Acyl carrier protein from Enterobacterales poses a mixed chemical problem: at this largely helical site, aromatic rings and small side chains lie among lysines and glutamates. A nanobody must cover the greasy surface while accommodating charges of both signs.

Target sequence: MNELDEALSGYLVTQAAKVLKCSPDIIEWESDIDEYGFESMEVNQYCVDLNKFFSIKLTPVVFLEVNSLQGLSEYLKKHHFNRLEMTFL

Starting nanobody: QVQLQESGGGLVQAGGSLRLSCAASGFTDSIYYDGWYRQAPGKEREFVAWIFDLGVTVYADSVKGRFTISRDNAKNTVYLQMNSLKPEDTAVYYCARKVDSGSGSKKYWGQGTQVTVSS

Predicted complex (target, then binder):
């Protein structure tokens, strides 16, 4: 449980930094993603990357419901828990 | 042929330190993460630490502040520095690597190295 939360946050931050081509330290877990440069092109690429890593089918529409990496983390745990476990554990 | 080779395990007294190494060879795919897991007798294997691409690290609560994971990209080697060891750290320690396989991802495991912490 705690291990899954840690792994998920580690991945989500890392992949966001890769998409933005920035240091992971710039990524703000609780902030609205557009506050640090996460716009439609970056959101599209992020969803592609997450879908590949977890074998799921996100679209950018998910960010109409959640607007932070923290919110996305909660969404993934709620709707894709088995995939998260298979990926990390 | 890809391979993960652990080394550095052994017998150590409580309060002591060990440094585990995991040498990776033959990998051509991009790395998502490297990690350490451990399995004590009669228990399920448990997560110890991950180091993601770009150097983000994650630790199990039971080892935070005592263990440090690091990676030397030039040597393609992942380390686990274990300080303030306790008898409950006794286990076989495994390294693992998850890579981008093009169409998905794939996880590889090392053979394991025994760590025994005596009181």
């Amino acid at each position: 449980m705690n291990e899954l939360d840690e792994a998920l946050s580690g991945y989500l931050v890392t992949q966001a930094a890769k998409v933005l081509k920035c240091s992971p330290d710039i990524i703000e877990w609780e902030s609205d993603i557009d506050e640090y440069g996460f716009e439609s092109m970056e959101v599209n690429q992020y969803c592609v990357d997450l879908n590949k890593f977890f074998s799921i089918k996100l679209t950018p529409v998910v960010f109409l419901e959640v607007n932070s990496l923290q919110g996305l983390s909660e969404y993934l745990k709620k709707h894709h828990f088995n995939r998260l476990e298979m990926t990390f554990l | 042929q890809v391979q993960l080779q652990e080394s550095g395990g052994g017998l150590v007294q409580a309060g002591g330190s060990l440094r585990l190494s995991c040498a990776a060879s033959g990998f051509t795919d991009s790395i998502y993460y490297d990690g350490w897991y451990r399995q004590a007798p009669g228990k399920e294997r448990e997560f110890v630490a991950w180091i993601f691409d770009l150097g983000v690290t994650v630790y199990a609560d039971s080892v935070k502040g005592r263990f440090t994971i690091s990676r030397d990209n030039a040597k393609n080697t992942v380390y686990l520095q274990m300080n303030s060891l306790k008898p409950e750290d006794t286990a076989v320690y495994y390294c693992a690597r998850k890579v981008d396989s093009g169409s998905g991802s794939k996880k590889y495991w090392g053979q394991g190295t025994q760590v025994t912490v005596s009181s």

All structures and outcomes here are computed rather than measured, so real binding may differ. Numbering is sequential along each chain, not by an antibody scheme. Substitutions are always in the binder and are made on the running best, initially the starting nanobody.

## Design 1: D53A

D53 in CDR2 forms a salt bridge with target K18. What does D53A do?

Prediction: The design ranks worse, and no reliable pose emerges. Alanine cannot pair with lysine, which probably explains the decline.

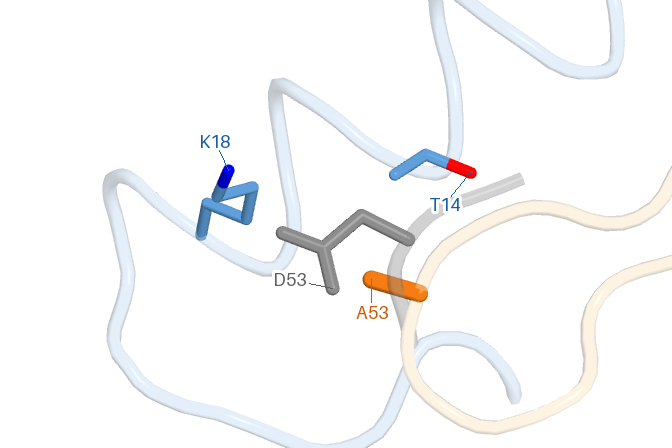
D53A laid onto the earlier pose, with the old side chain gray, the new one orange, and target T14 and K18 blue. Only one of the repeated predictions is pictured each time, with dashes for its possible hydrogen bonds; the text counts only contacts that most of the models share.

## Design 2: F52Y, V56L, S103G

F52 covers target A7, G10, Y11, T14 and F88, V56 meets target P24, and S103 grazes target K52. How do F52Y, V56L and S103G fare together?

Prediction: They are inferior by the score. The binder's placement is uncertain; a buried hydroxyl or a bulkier leucine might disturb the fit.

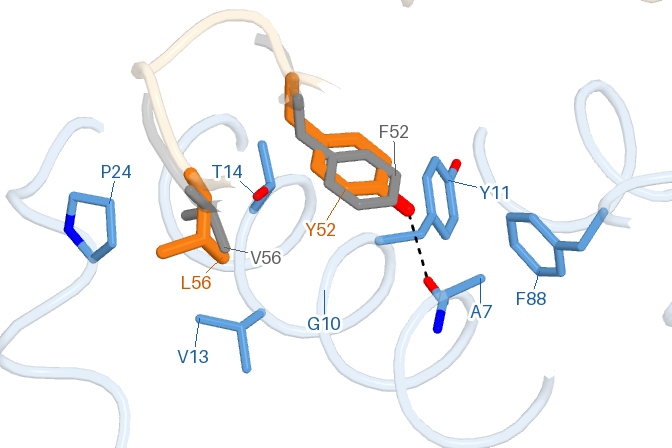
F52Y and V56L near target G10, Y11, T14 and P24.

## Design 3: F52L, L54M

F52 lies against the target helix around G10, while L54 touches target T14, A17, K18 and P24. What follows from F52L and L54M?

Prediction: This pair ranks worse, with no dependable pose. Both positions stay hydrophobic, suggesting that shape matters too.

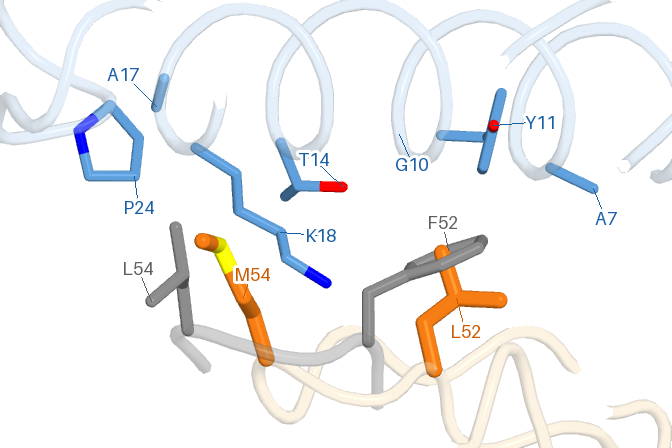
F52L and L54M with target G10, T14, A17 and P24.

## Design 4: D53T, D100Q

D53 and D100 form salt bridges with target K18 and K52, respectively. What if D53T and D100Q make both neutral?

Prediction: The result is inferior by the score, and its contacts are uncertain. Removing either charge pair could be responsible.

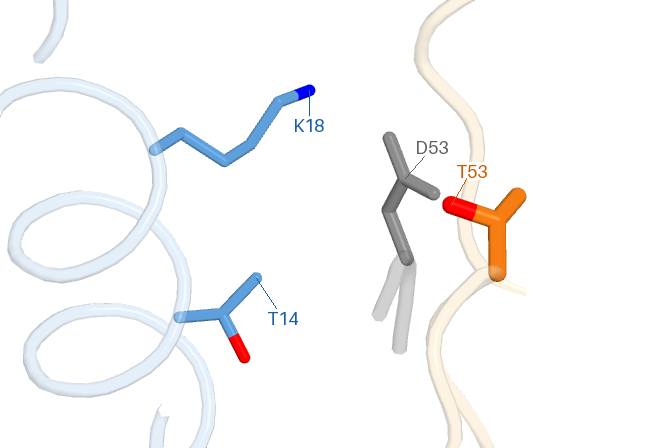
D53T laid onto the earlier pose beside target T14 and K18.

## Design 5: F52H

How does F52H alone affect the ring's fit against target A7, G10, Y11, T14 and F88?

Prediction: Histidine ranks worse and yields no trustworthy pose. Its smaller, more polar ring probably suits this mostly nonpolar patch less well. The starting nanobody remains the running best.

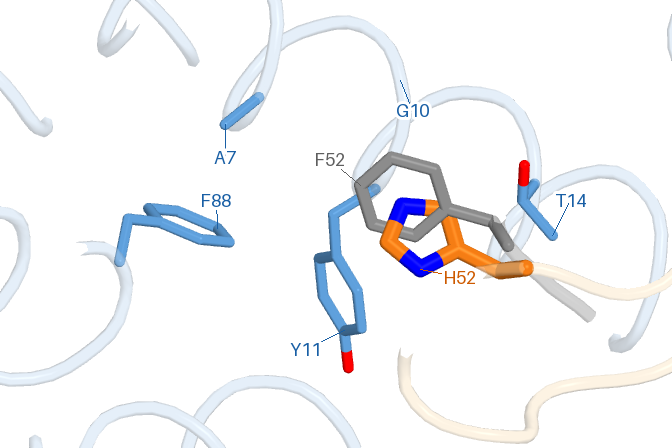
F52H among target A7, G10, Y11, T14 and F88.

## Design 6: K98F

K98 in CDR3 rests against target F53 and T87. What happens with K98F?

Prediction: It ranks better and becomes the running best. F98 keeps both partners, although binder W50 loses contact with target F88. A hydrophobic side chain plausibly suits the neighbouring target ring better than a charged one does.

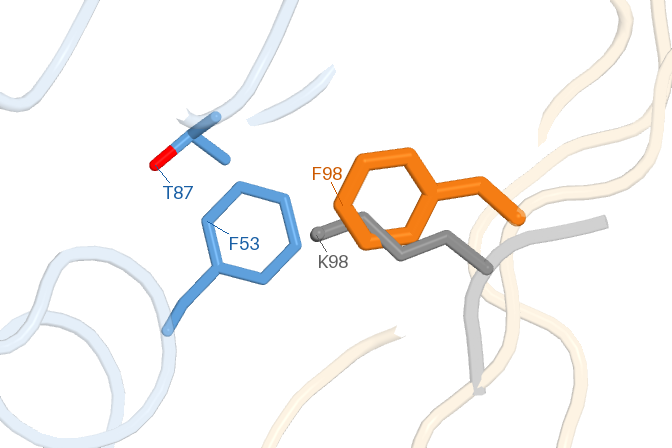
K98F beside target F53 and T87.

## Design 7: S30D, L54F, F98V

S30 has no consistent target partner, L54 meets target T14, A17, K18 and P24, and F98 touches target F53 and T87. What do S30D, L54F and F98V bring?

Prediction: The combination is superior by the score, and all three carry forward. D30 still lacks a partner, F54 keeps leucine's contacts, and V98 only brushes target F53. Binder Y33 gains packing against target F53 and a hydrogen bond to the target T87 backbone, while binder W50 regains target F88. These shifts may contribute, but no single substitution can take the credit.

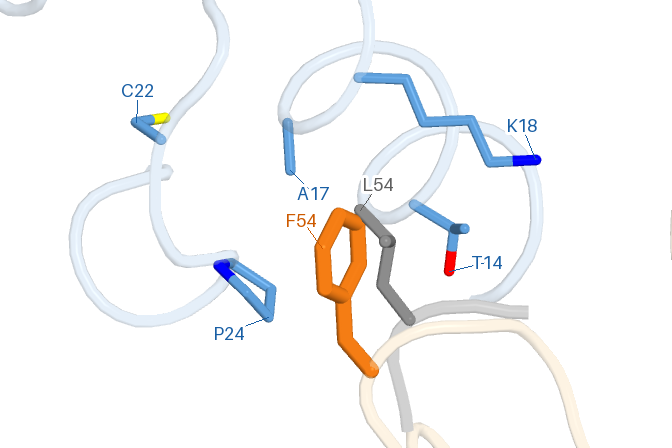
L54F with target T14, A17, K18 and P24.

## Design 8: Y32M, D53P

Y32 in CDR1 leans on target F53, and D53 both touches and pairs with target K18. Where do Y32M and D53P leave the design?

Prediction: It ranks far worse. M32 still reaches target F53, but P53 contacts target T14 instead of K18. The missing salt bridge is a likely cause, and proline may also strain the loop.

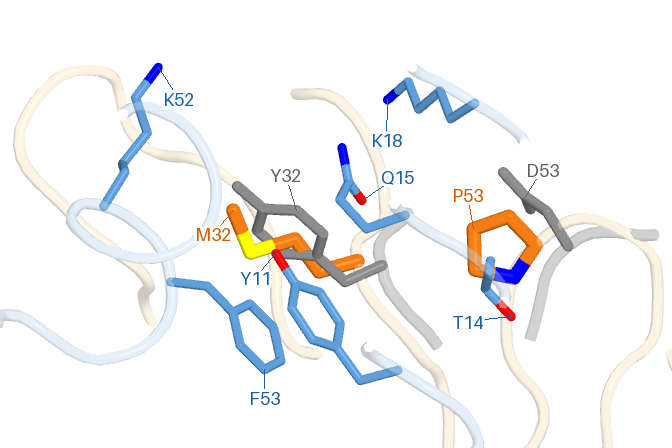
Y32M and D53P near target T14, K18 and F53.

## Design 9: W50L, S103P

W50 contacts target A7, F88 and L89, whereas S103 hardly reaches target K52. What is the effect of W50L with S103P?

Prediction: Superior by the score, this becomes the running best. L50 retains only target A7, and P103 remains peripheral. Binder Y37 now packs against target F88, and the binder's G102 backbone hydrogen-bonds to target K52. Leucine may let its neighbours settle closer, or proline may steady CDR3.

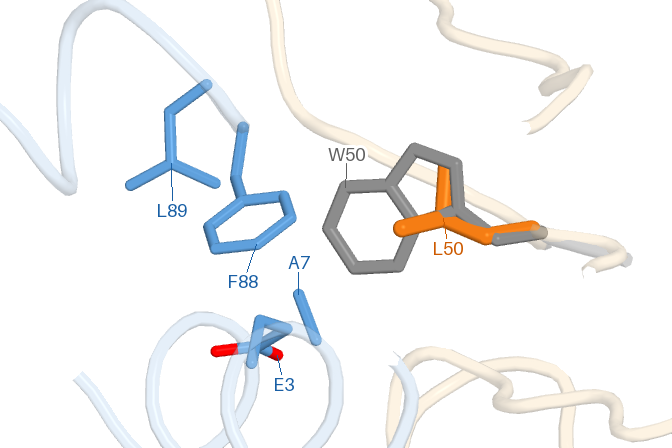
W50L beside target A7, F88 and L89.

## Design 10: Y32K, F52G, F54Y

Y32 touches target F53; F52 covers target G10, Y11 and T14; and F54 meets target T14, A17, K18 and P24. How do Y32K, F52G and F54Y compare?

Prediction: Together they rank far worse, without a convincing pose. Losing the ring at binder position 52 is a plausible cause, though the added charge and hydroxyl may contribute.

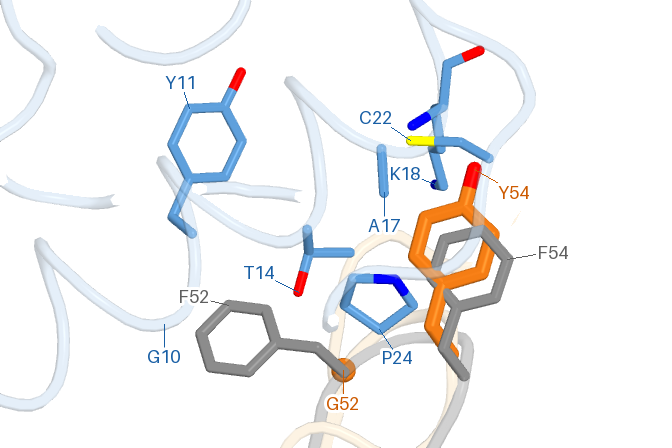
F52G and F54Y laid onto the earlier pose near target G10, Y11, T14 and K18.

## Design 11: I31P, Y33W

I31 skims target K18, while Y33 contacts target F53 and F88 and hydrogen-bonds to the target T87 backbone. What comes of I31P and Y33W?

Prediction: By the score, the pair is far inferior. P31 makes no lasting contact, W33 keeps both aromatic partners without the hydrogen bond, and binder Y37 loses its packing against target F88. The larger ring or a proline-constrained CDR1 may be responsible.

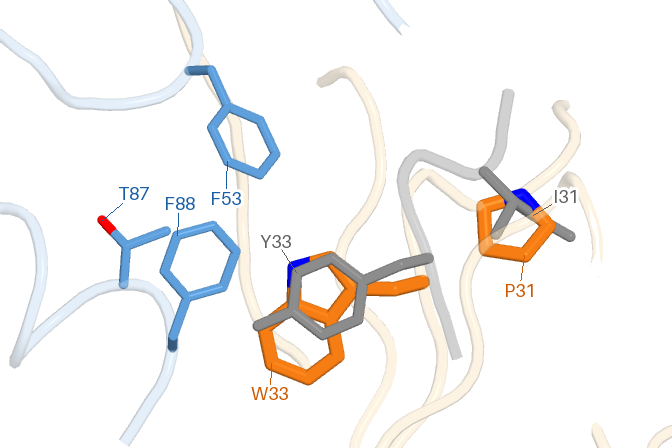
I31P and Y33W with target F53, T87 and F88.

## Design 12: D53Y, G102E

D53 pairs with target K18, and the G102 backbone hydrogen-bonds to target K52. What do D53Y and G102E change?

Prediction: The design ranks far worse and cannot be placed reliably. Tyrosine removes the charge facing target K18, a likely cost, and glutamate may restrict a turn that glycine allows.

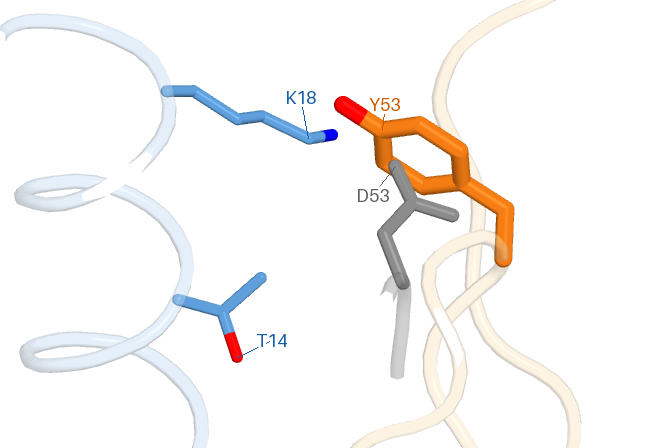
D53Y laid onto the earlier pose beside target T14 and K18.

## Design 13: Y32Q

Y32 sits against target F53. How does Y32Q fare alone?

Prediction: Glutamine is inferior by the score. It keeps that contact, but binder S105 loses its hydrogen bond to the target F53 backbone. Tyrosine may therefore help position CDR3.

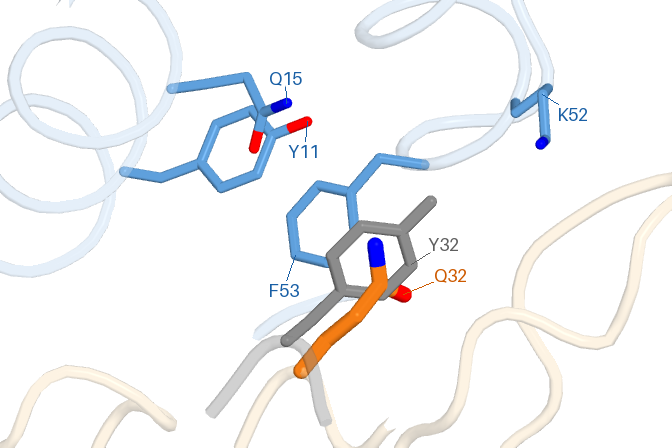
Y32Q near target Y11, Q15, K52 and F53.

## Design 14: F54L, V98I

F54 contacts target T14, A17, K18 and P24, while V98 just reaches target F53 and T87. What results from F54L and V98I?

Prediction: The design ranks far better and becomes the running best. L54 keeps all those partners except target T14, and I98 packs against target F53. Binder Y33 exchanges target T87 and F88 for packing against target Y11 and a hydrogen bond to target Q15. The binder's F47 backbone gains a hydrogen bond to target E3, while binder Y32 leaves target F53. Isoleucine's extra carbon may improve the fit, but its effect cannot be separated from leucine's return.

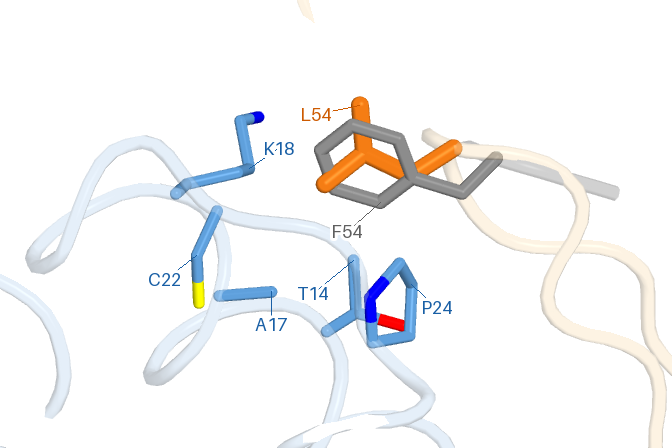
F54L with target T14, A17, K18 and P24.

## Design 15: D100W

D100 now rests against target F53. What does the substitution D100W do there?

Prediction: Tryptophan is far inferior by the score, despite touching both target K52 and F53. The contacts do not explain this; bulk or the loss of negative charge near lysine might.

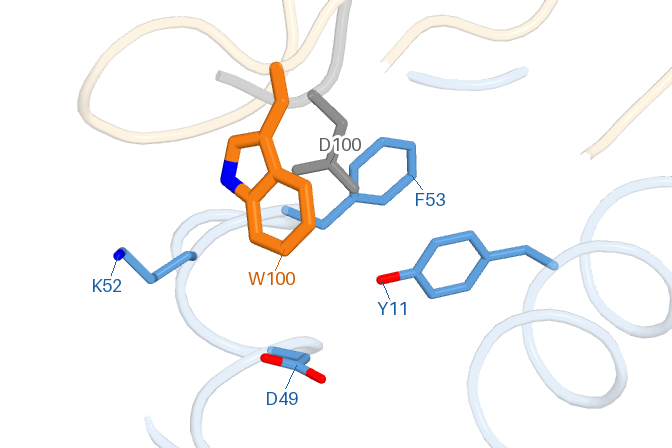
D100W beside target K52 and F53.

## Design 16: Y33M, S105L, K107W

Y33 touches target Y11 and F53 and hydrogen-bonds to target Q15. S105 hydrogen-bonds to target F53 and T87, and K107 to the target T87 backbone. How do Y33M, S105L and K107W perform?

Prediction: They rank worse and are not kept. M33 shifts to target F88, L105 touches target F53 without either hydrogen bond, and W107 retains its bond. Elsewhere, binder D100 regains its salt bridge while binder I98 loses target F53, among other shifts. The lost hydrogen bonds may outweigh the gains.

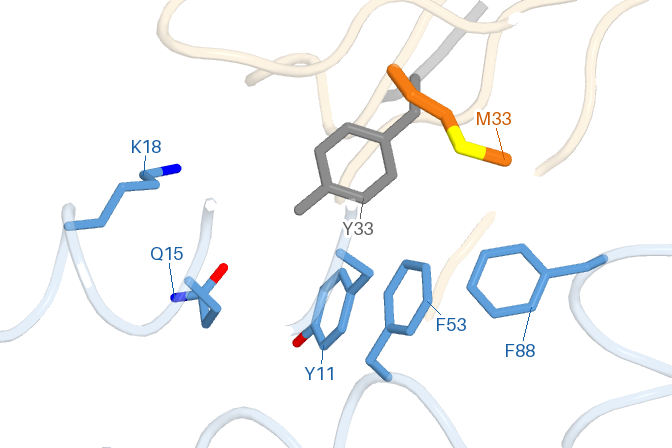
Y33M among target Y11, Q15, F53 and F88.

## What the predictions favor

Design 14 is the overall best, ranking far better than the start with a confidently predicted interface. Its net substitutions are S30D, W50L, K98I and S103P.

Final sequence: QVQLQESGGGLVQAGGSLRLSCAASGFTDDIYYDGWYRQAPGKEREFVALIFDLGVTVYADSVKGRFTISRDNAKNTVYLQMNSLKPEDTAVYYCARIVDSGPGSKKYWGQGTQVTVSS

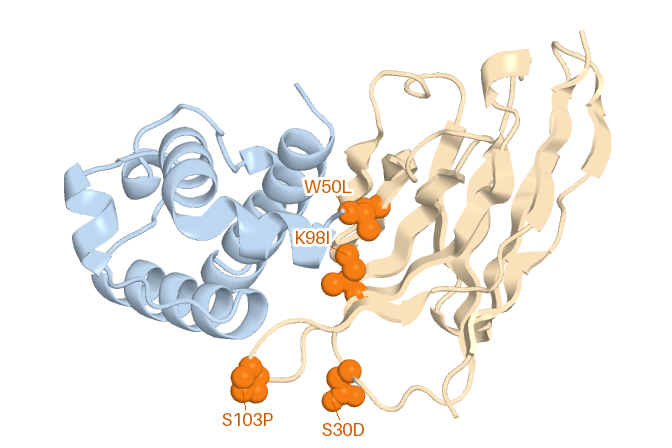
The final complex, with the target pale blue, the binder pale orange, and side chains that differ from the start as orange spheres.

In CDR2, the predictions favor phenylalanine at 52 against target G10, Y11, T14 and F88, aspartate at 53 opposite target K18, and a hydrophobic residue at 54 near target A17 and P24. Leucine suffices at binder position 50.

Around target F53, they favor a hydrophobic side chain at binder position 98, aspartate at 100, and tyrosines at 32 and 33. Binder S105 and K107 add modelled hydrogen bonds to target T87, while framework Y37 meets target F88 and framework K64 pairs with target E6.

Single substitutions argue against D53A, F52H, Y32Q and D100W. More broadly, the predictions disfavor replacing binder F52 or D53, since every design that does so ranks worse.